# Reading an antibody interface, swap by swap

Our target is a polyhydroxyalkanoic acid system protein from the bacterial order Hyphomicrobiales. The site we are looking at brings together a turn between two strands, a glycine-rich loop and a largely helical stretch. Facing it is an antibody Fv, the paired variable domains of a heavy and a light chain.

Here is the target: MAKPVTITVSHELGREQALQRVRDRFDQVEKALGMGVRLDKQWNGDQLNFSAGAFGQTVTGTVDVSETDMTIVLMLPTLLAGMAGKLSETLGKQSRLLLSKE

And here is the starting design: VH: QVQLQQSGPELEKPGASVKISCKASGYTFTDYAMNWVKQSHGKSLEWIGLIASNTGNTSYNQKFRGKATLTVDKSSSTAYMDLLSLTSEDSAVYFCARFNYEQLSMDYWGSGTPVTVSS VL: DIELTQSPAIMSASPGEKVTMTCSASSSNMGRHWYQQKSGTSPKRWIYDTSNLASGVPGRFSGSGSGNSYSLTISSVEAEDDATYYCQQVGFSPFTFGSGTKVEIK

Structure prediction before any mutation:
């Protein structure tokens, strides 16, 4: 059983540039999950699908990018449901940095 | 009452292997992960890795890959750490510590297992 | 690896004094904790998530911090507080500990 967590971050890059940032830099956002297990990524068209180890549990997710937003959906195992707030905060912060104009 | 009972002191020669146990009681073993931590004499604590008791999945400090192997036996609520190809640098006290997923912290620690490697 | 710089390494205090020790992390993360270890024993969780006291920890202990810096304060030390205190970060692999602050009570 898994709990969805949705993080939406606005951006001013436009879809193409934001997609390129995700392709180039999403590894930095993934590091916010920590945990040491090699993260698997697979692009399905312009959607990123990923899986990650977090505290010995598997977390899966998707990244979608629009002209104005980036949306990350995580599927948290039941044991990790209590950390949803911290994950949302951490990933939101890292995503804003990734999508900043600097 | 949560308890983590570790196996006793080990004295080994260089090149040997040792298996340290950590028997858990007083809680649902599969609801937590187990960390292993090394403390050399007069030194800080080093995280070795963790193992999720429900899945057997591990996360290792890269420094200890190839040195330490973590396993669990759900039926006995016991976590194990194997240390391979021992050298004097492996001489330390090794702790198991339960990982609390909600608080992201090591909330209960075992008594420690001293390992001494002599030539 | 995230480095945790603890300061001071050693301090002496008399009963009743206020003491503060600090931990500086190279970046923020999902968990910032303190452990107490008395000589010859296992560490004990003392403060978790910056400011929450673990069960059984006396009220004279407090934790605070923001950004990459956090601290442990004992408002009025007692003889039983003689121990080494380690900070820890959790969230980025590997988990890392500070080198410890040894508190000696005279």
């Amino acid at each position: 059983m898994a709990k969805p967590v949705t993080i939406t971050v606005s951006h001013e890059l436009g879809r193409e540039q934001a997609l390129q940032r995700v392709r180039d830099r999403f590894d930095q956002v993934e590091k916010a999950l920590g945990m040491g297990v090699r993260l698997d990524k697979q692009w399905n068209g312009d959607q990123l699908n990923f899986s990650a180890g977090a505290f010995g549990q598997t977390v899966t997710g998707t990244v979608d990018v629009s002209e104005t937003d980036m949306t990350i959906v995580l599927m948290l195992p039941t044991l990790l449901a209590g950390m949803a707030g911290k994950l949302s905060e951490t990933l939101g912060k890292q995503s804003r940095l990734l999508l900043s104009k600097e | 009452q949560v308890q983590l009972q570790q196996s006793g002191p080990e004295l080994e020669k260089p090149g040997a292997s040792v298996k340290i146990s950590c028997k858990a009681s007083g809680y649902t073993f599969t609801d937590y992960a187990m960390n292993w931590v090394k403390q050399s004499h007069g030194k800080s604590l080093e995280w070795i890795g963790l193992i999720a008791s429900n899945t057997g999945n591990t996360s290792y400090n890269q420094k200890f890959r190839g040195k330490a192997t973590l396993t669990v036996d759900k039926s006995s609520s016991t976590a194990y750490m194997d240390l391979l190809s021992l050298t004097s640098e492996d001489s330390a006290v090794y702790f198991c510590a339960r990982f609390n997923y909600e608080q992201l912290s090591m909330d209960y620690w075992g008594s420690g297992t001293p390992v001494t490697v002599s030539s | 690896d995230i480095e945790l710089t603890q300061s001071p390494a050693i301090m002496s205090a008399s009963p009743g004094e206020k003491v503060t020790m600090t931990c500086s992390a190279s970046s923020s993360n999902m968990g910032r904790h303190w452990y107490q270890q008395k000589s010859g024993t296992s560490p004990k969780r003392w403060i978790y998530d910056t400011s929450n006291l673990a069960s059984g920890v006396p009220g004279r202990f407090s934790g605070s911090g923001s950004g990459n810096s956090y601290s442990l304060t004992i408002s009025s030390v007692e003889a039983e507080d003689d121990a080494t205190y380690y900070c820890q970060q959790v969230g980025f692999s590997p988990f890392t500990f500070g080198s410890g602050t040894k508190v000696e009570i005279k």

Every structure and every shift in binding here comes from computation, with no experiment to confirm it. Numbering runs sequentially along each chain rather than by an antibody scheme. I mark antibody residues as heavy-chain or light-chain; the others are the target's.

Let's get our bearings. The target's turn carries Phe55 and Gly56, its glycine-rich loop runs from Gly34 to Val37, and the helical stretch offers Leu79, Leu80, Lys86 and Leu87, with Met83 in a loop between them. The antibody's binding loops are called CDRs, H1 to H3 and L1 to L3. Each trial makes two swaps at once in the best design so far, so each outcome belongs to the pair.

## Around the target's turn

The first trial changes heavy-chain tyrosine 101 to aspartate and light-chain phenylalanine 95 to leucine. Predicted affinity decreases sharply. The tyrosine, in CDR-H3, lies against target Phe55, Gln57, Leu79 and Leu80, hydrogen-bonding to Gln57 and the Phe55 backbone. The phenylalanine, in CDR-L3, meets Met35 and Phe55. The variant cannot be placed reliably, so we can only infer that losing aromatic surface hurts.

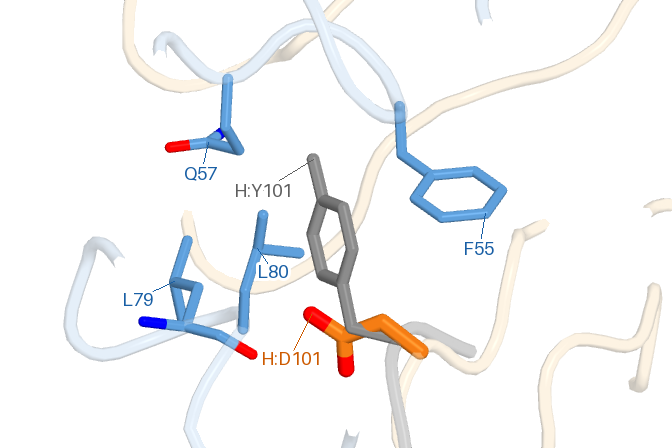
Heavy-chain tyrosine 101 (gray) to aspartate (orange), laid onto the earlier pose, with target Phe55, Gln57, Leu79 and Leu80 in blue. These views use one predicted model apiece and draw its polar contacts as dashes; the text counts only contacts that most of the models share.

Next we take heavy-chain aspartate 31 to serine and heavy-chain phenylalanine 99 to isoleucine. This ranks far lower, and no dependable pose emerges. The aspartate, in CDR-H1, only grazes target Leu79, whereas the CDR-H3 phenylalanine rests on Phe55. That makes the lost ring the likelier cause.

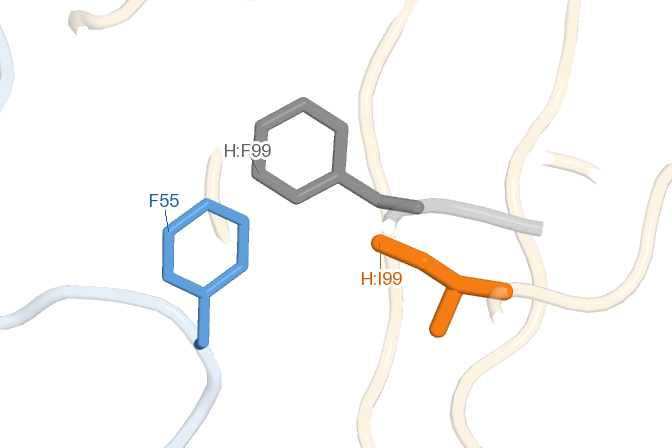
Heavy-chain phenylalanine 99 to isoleucine, beside target Phe55.

Trial three pairs heavy-chain alanine 52 to leucine with light-chain glycine 91 to alanine. The predicted effect is strongly negative. The original alanine, in CDR-H2, sits against target Gly56, and the CDR-L3 glycine shares a backbone hydrogen bond with Gly34. Leucine might crowd the turn, but the new complex is too uncertain to tell us.

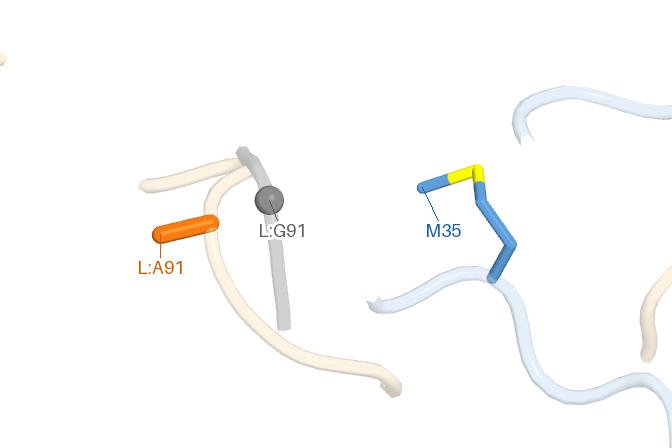
Light-chain glycine 91 to alanine, laid onto the earlier pose near target Met35.

Now try heavy-chain asparagine 57 to serine with heavy-chain leucine 104 to phenylalanine. This is expected to be a much weaker binder. The CDR-H2 asparagine touches target Gly56, and the CDR-H3 leucine fits against Phe55 and Met83. Shortening one and enlarging the other could spoil that fit, though we have no trustworthy pose to check.

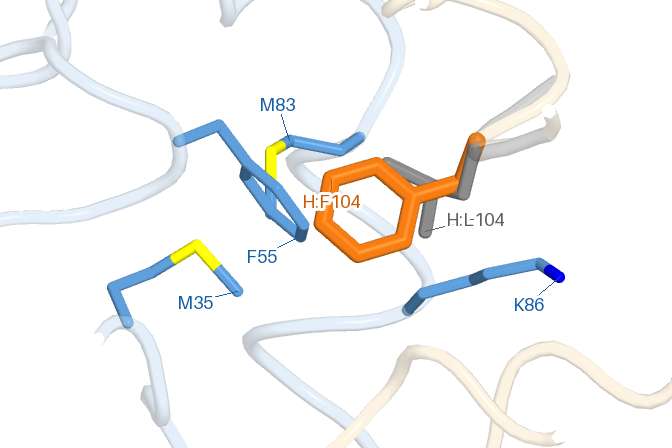
Heavy-chain leucine 104 to phenylalanine, laid onto the earlier pose among target Met35, Phe55, Met83 and Lys86.

## CDR-L3 and the heavy-chain loops

Still working from the start, we change light-chain glycine 91 to glutamine and light-chain phenylalanine 92 to proline. Predicted affinity increases, and both swaps are carried forward. Where glycine bonded to target Gly34, glutamine lies against it and hydrogen-bonds to the backbones of Leu33 and Gly34. Proline gives up the ring's contacts with Lys31 and Ala32 and just brushes Gly34. Elsewhere, heavy-chain Asn57 gains a hydrogen bond to the Gly56 backbone, while light-chain Asp49 loses its salt bridge to Lys86. Glutamine may suit the accessible backbone of a glycine-rich loop, and proline may stiffen CDR-L3.

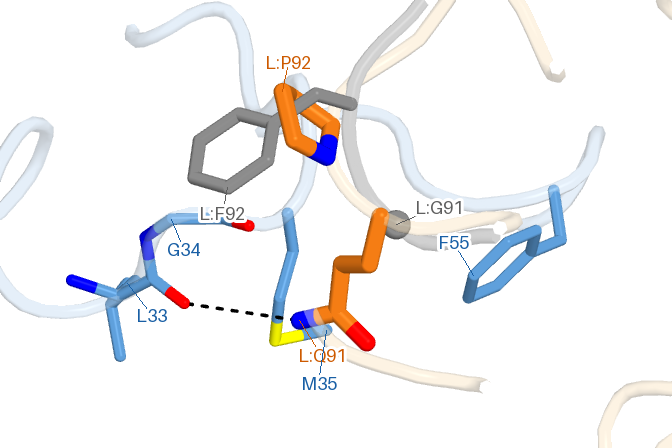
Light-chain glycine 91 to glutamine and phenylalanine 92 to proline, with the old binder laid onto the new pose, near target Leu33, Gly34, Met35 and Phe55.

Trial six takes heavy-chain leucine 104 to proline and light-chain serine 93 to glutamine. It ranks lower than the best design so far. Proline loses the leucine's contact with target Phe55. The serine has no stable partner, and glutamine only skims Gly36, Val37 and Phe55, apparently too little to compensate.

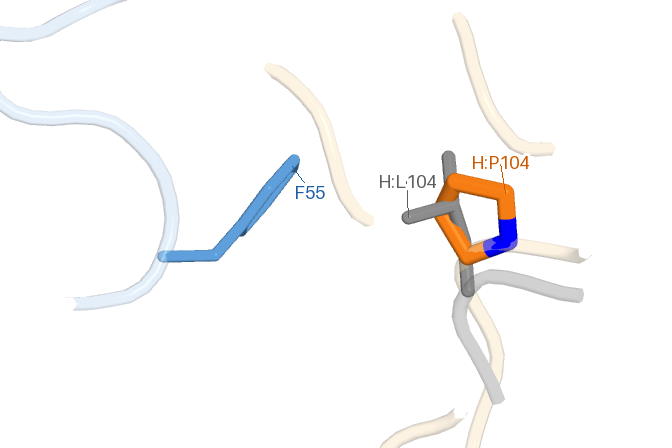
Heavy-chain leucine 104 to proline, next to target Phe55.

Suppose heavy-chain leucine 104 to proline comes with heavy-chain asparagine 57 to glutamine. The predicted effect is again negative. Glutamine stays against target Gly56, trading the hydrogen bond to that backbone for one to Thr58. Proline again leaves Phe55, and that shared loss is the natural suspect in both trials.

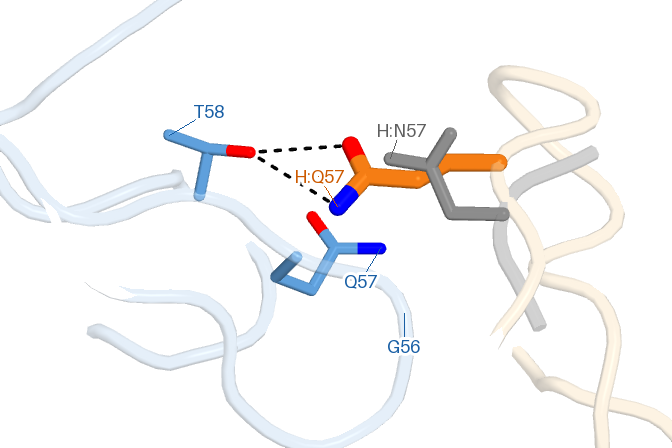
Heavy-chain asparagine 57 to glutamine, with target Gly56, Gln57 and Thr58.

In trial eight we swap heavy-chain tyrosine 101 to asparagine and light-chain phenylalanine 95 to leucine. Predicted affinity decreases steeply, and the binding geometry is left unresolved. Both rings lie on target Phe55 beforehand. Asparagine can make hydrogen bonds, but it probably lacks the reach and surface to span the turn and Leu79 and Leu80 as tyrosine does.

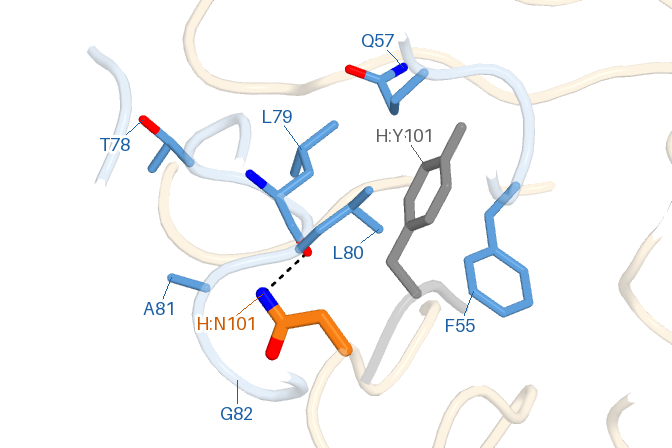
Heavy-chain tyrosine 101 to asparagine, with target Phe55, Gln57 and Thr78 through Gly82.

Then we change light-chain serine 93 to phenylalanine and light-chain phenylalanine 95 to aspartate. The design ranks about the same and is not kept. The new ring makes glancing contact with target Gly34 and Gly36, while aspartate loses the old ring's hold on Phe55. The swaps might offset each other. Or light-chain Phe95 may be dispensable, which would point to heavy-chain Tyr101 in trials one and eight.

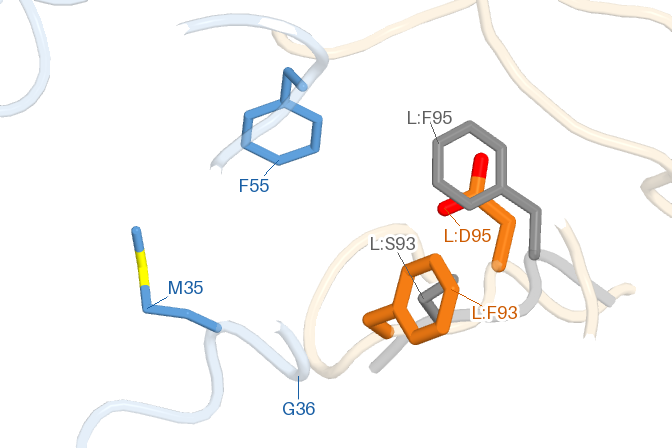
Light-chain serine 93 to phenylalanine and phenylalanine 95 to aspartate, near target Met35, Gly36 and Phe55.

Trial ten combines heavy-chain leucine 50 to aspartate with light-chain serine 93 to glutamine. We expect a far weaker binder, with no convincing placement on the target. The serine has no lasting contact to lose, but the CDR-H2 leucine presses on target Phe55. Burying a charge against that ring would plausibly be costly, because aspartate must shed water without finding a polar partner.

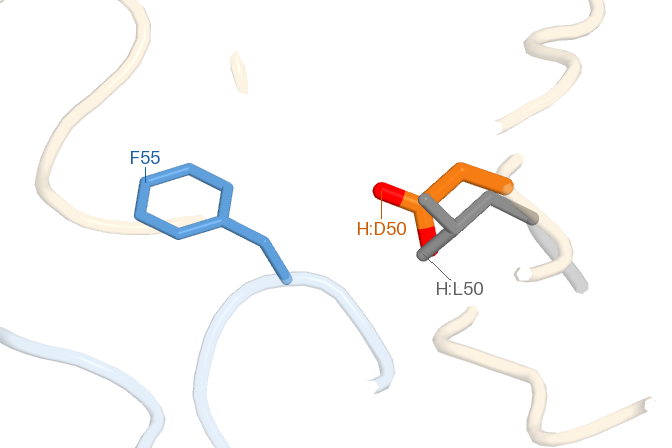
Heavy-chain leucine 50 to aspartate, facing target Phe55.

Now take heavy-chain asparagine 57 to glutamine with light-chain proline 94 to histidine. The predicted effect is positive, and this becomes the best design so far. Glutamine again exchanges the Gly56 backbone bond for one to target Thr58, which its extra length may help it reach. Neither proline nor histidine holds the target steadily, yet light-chain contacts move: its Met30 gains target Phe55 and Met83, its Val90 gains Phe55, and its Gln91 loses the Gly34 hydrogen bond. Removing proline may let CDR-L3 settle differently. The result also strengthens our suspicion of the proline in trial seven.

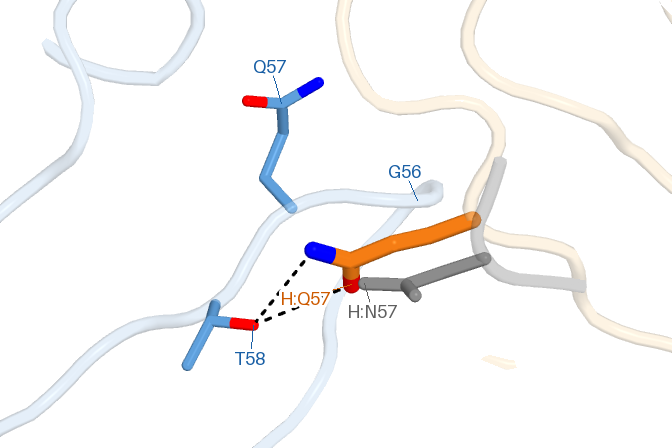
Heavy-chain asparagine 57 to glutamine, alongside target Gly56, Gln57 and Thr58.

## The light-chain loops, from helix to strand

Trial twelve swaps light-chain methionine 30 to phenylalanine and light-chain serine 93 to glutamine. The result is expected to be a stronger binder, and we keep both. The methionine, in CDR-L1, touches target Met35, Phe55 and Met83; the ring instead lies along Met83, Lys86 and Leu87, whose nonpolar portions should suit it. Where serine grazed Gly36, glutamine settles against Gly36, Val37 and Gly53 and hydrogen-bonds to the Gly53 backbone. Light-chain Gln91 shifts its packing from Met35 to Gly34, and light-chain His94 picks up Met35. Notice that this same glutamine swap appeared in two lower-ranked designs, so any benefit may depend on its company.

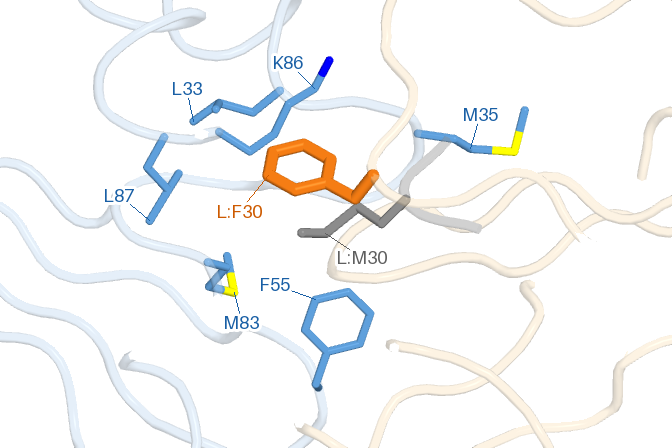
Light-chain methionine 30 to phenylalanine, among target Leu33, Met35, Phe55, Met83, Lys86 and Leu87.

What about light-chain proline 92 to phenylalanine and light-chain glutamine 93 to serine? Predicted affinity decreases. By now the proline rests on target Ala54 and Phe55, with a backbone hydrogen bond to Phe55. Phenylalanine bonds to the Leu33 backbone instead and touches Leu33, Val37, Ala52, Ala54, Met83 and Leu87. Serine keeps Val37 and the Gly53 bond but loses packing on Gly36 and Gly53. The ring's broad new contacts, it seems, do not repay what the pair gives up.

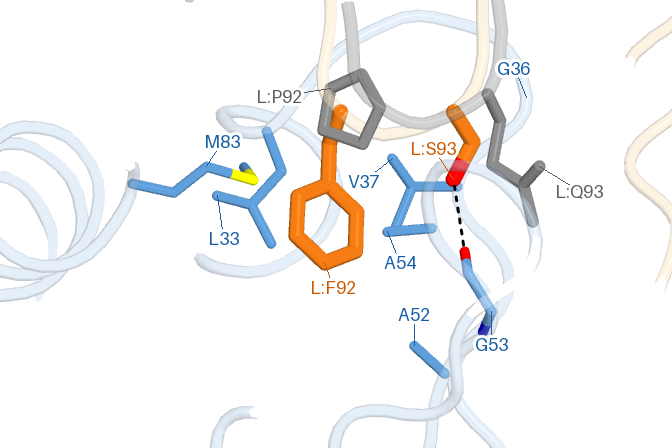
Light-chain proline 92 to phenylalanine and glutamine 93 to serine, with target residues including Leu33, Val37, Gly53 and Ala54.

## Between the turn and the helical stretch

Trial fourteen changes heavy-chain leucine 50 to glutamine and heavy-chain serine 59 to glutamine. It ranks lower. The first glutamine still meets target Phe55, as leucine did, while the second loses serine's faint touch on Gly56. A polar amide is probably a poorer neighbour for the ring, in line with the earlier aspartate.

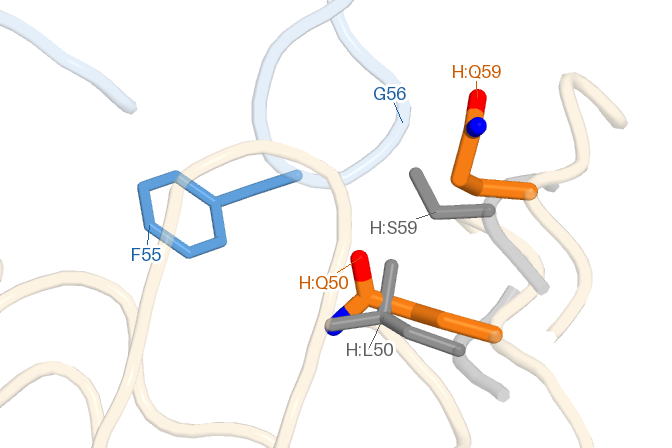
Heavy-chain leucine 50 to glutamine and serine 59 to glutamine, near target Phe55 and Gly56.

Next come heavy-chain leucine 104 to phenylalanine and light-chain serine 28 to threonine. The predicted effect is negative. The ring keeps target Phe55 and adds Gly82 and Met83, but threonine loses serine's hydrogen bond to the Ala32 backbone and merely brushes Gly34. Light-chain Gln91 also loses its bond to the Met35 backbone, and light-chain His94 leaves Met35. Those losses may outweigh the added packing.

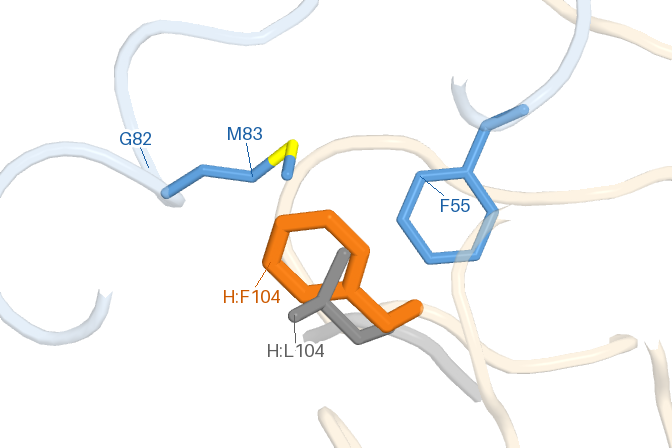
Heavy-chain leucine 104 to phenylalanine, with target Phe55, Gly82 and Met83.

In trial sixteen we take heavy-chain asparagine 54 to threonine and light-chain phenylalanine 30 to lysine. Predicted affinity decreases greatly. Threonine loses asparagine's hydrogen bond to target Gln57 and scarcely reaches Thr78. Lysine holds none of the ring's contacts, perhaps because it is unwelcome beside nonpolar side chains and the like-charged Lys86. The whole pose shifts, with CDR-H2 moving from Gly56 toward Thr78 and Leu79.

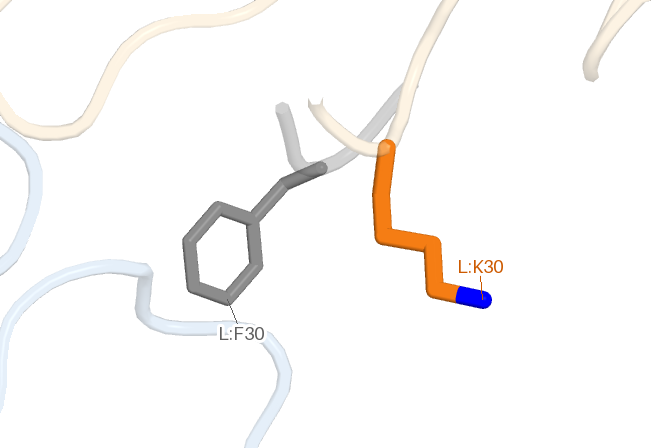
Light-chain phenylalanine 30 to lysine, with the old binder laid onto the new pose and no target residue near enough to draw.

Now pair heavy-chain leucine 50 to aspartate with light-chain phenylalanine 30 to tyrosine. This ranks far lower. Tyrosine keeps target Met83 and Lys86, exchanges Leu87 for Leu33, and hydrogen-bonds to the Leu33 backbone. Aspartate makes only faint contact with Phe55 and Gly56, and heavy-chain Thr55 loses its bond to the Gly56 backbone. Given trial ten, I suspect the aspartate, though we cannot clear the tyrosine.

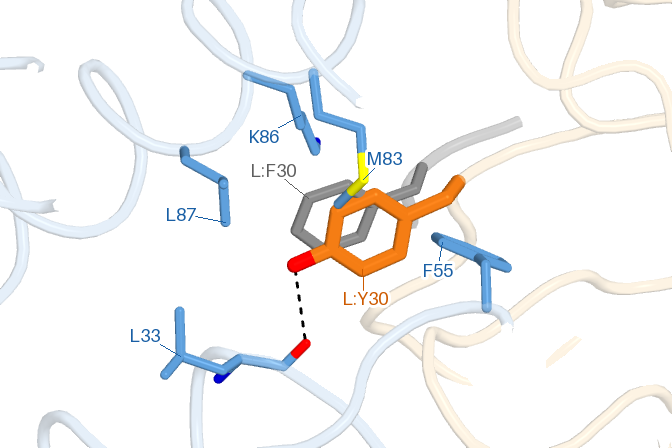
Light-chain phenylalanine 30 to tyrosine, among target Leu33, Phe55, Met83, Lys86 and Leu87.

Trial eighteen swaps heavy-chain glutamine 57 to threonine and light-chain asparagine 29 to methionine. It is expected to be a weaker binder. Threonine stays on target Gly56 but lacks the Thr58 hydrogen bond. Methionine lies against Lys86, Leu87 and Thr90, while the bond from asparagine's backbone to Lys86 disappears. CDR-L3 also loses packing on Gly34 and Met35. The new nonpolar contact apparently cannot cover these losses.

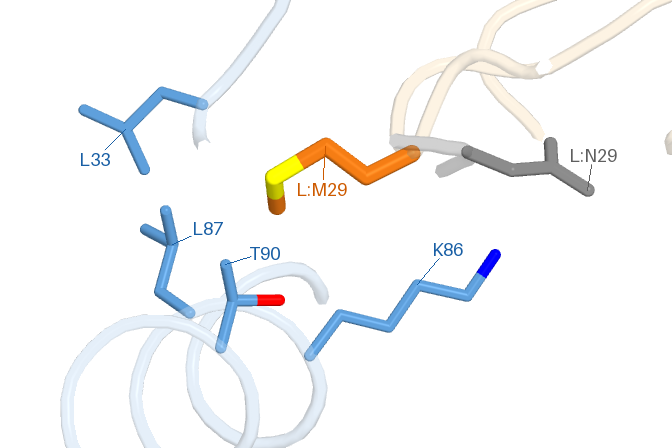
Light-chain asparagine 29 to methionine, with target Leu33, Lys86, Leu87 and Thr90.

## The whole interface

The best design overall comes from trial twelve. It ranks far higher than the start, and its interface is predicted with confidence. It carries heavy-chain asparagine 57 to glutamine, plus the light-chain swaps methionine 30 to phenylalanine, glycine 91 to glutamine, phenylalanine 92 to proline, serine 93 to glutamine and proline 94 to histidine.

Here is its sequence: VH: QVQLQQSGPELEKPGASVKISCKASGYTFTDYAMNWVKQSHGKSLEWIGLIASNTGQTSYNQKFRGKATLTVDKSSSTAYMDLLSLTSEDSAVYFCARFNYEQLSMDYWGSGTPVTVSS VL: DIELTQSPAIMSASPGEKVTMTCSASSSNFGRHWYQQKSGTSPKRWIYDTSNLASGVPGRFSGSGSGNSYSLTISSVEAEDDATYYCQQVQPQHFTFGSGTKVEIK

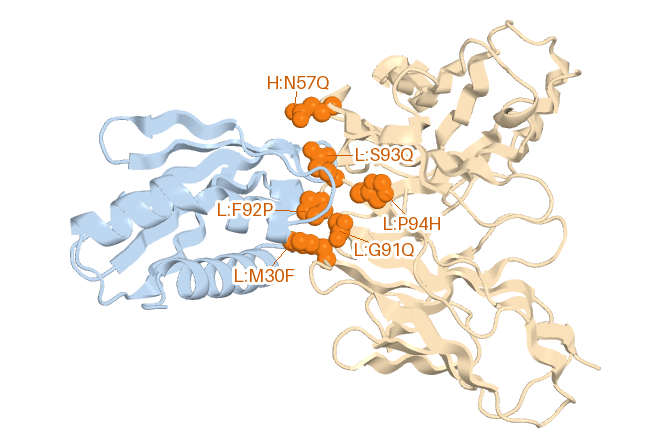
The final complex, with the target pale blue, the binder pale orange and side chains that differ from the start as orange spheres.

So what does this target want? Remembering that no swap was tried alone, the predictions favor a nonpolar enclosure for target Phe55: leucines at heavy-chain 50 and 104, phenylalanine at heavy-chain 99, and tyrosine at heavy-chain 101, which both packs and hydrogen-bonds. Light-chain Val90, Pro92 and Phe95 complete it, though the last looks more negotiable.

Around that core, they favor neutral hydrogen-bonding groups with enough reach. Heavy-chain Asn54, Thr55 and Gln57 engage the target from Gly56 to Thr58, while light-chain Ser28, Gln91 and Gln93 bond to its backbone, with light-chain His94 resting on Met35. Against the helical stretch, they favor light-chain Asn29 and a nonpolar ring at light-chain 30.

The predictions disfavor designs that put polarity at heavy-chain 50, lysine at light-chain 30, or proline or a bulky ring at heavy-chain 104, and those that remove the CDR-H3 aromatics. They also caution against buying extra packing at the price of existing hydrogen bonds.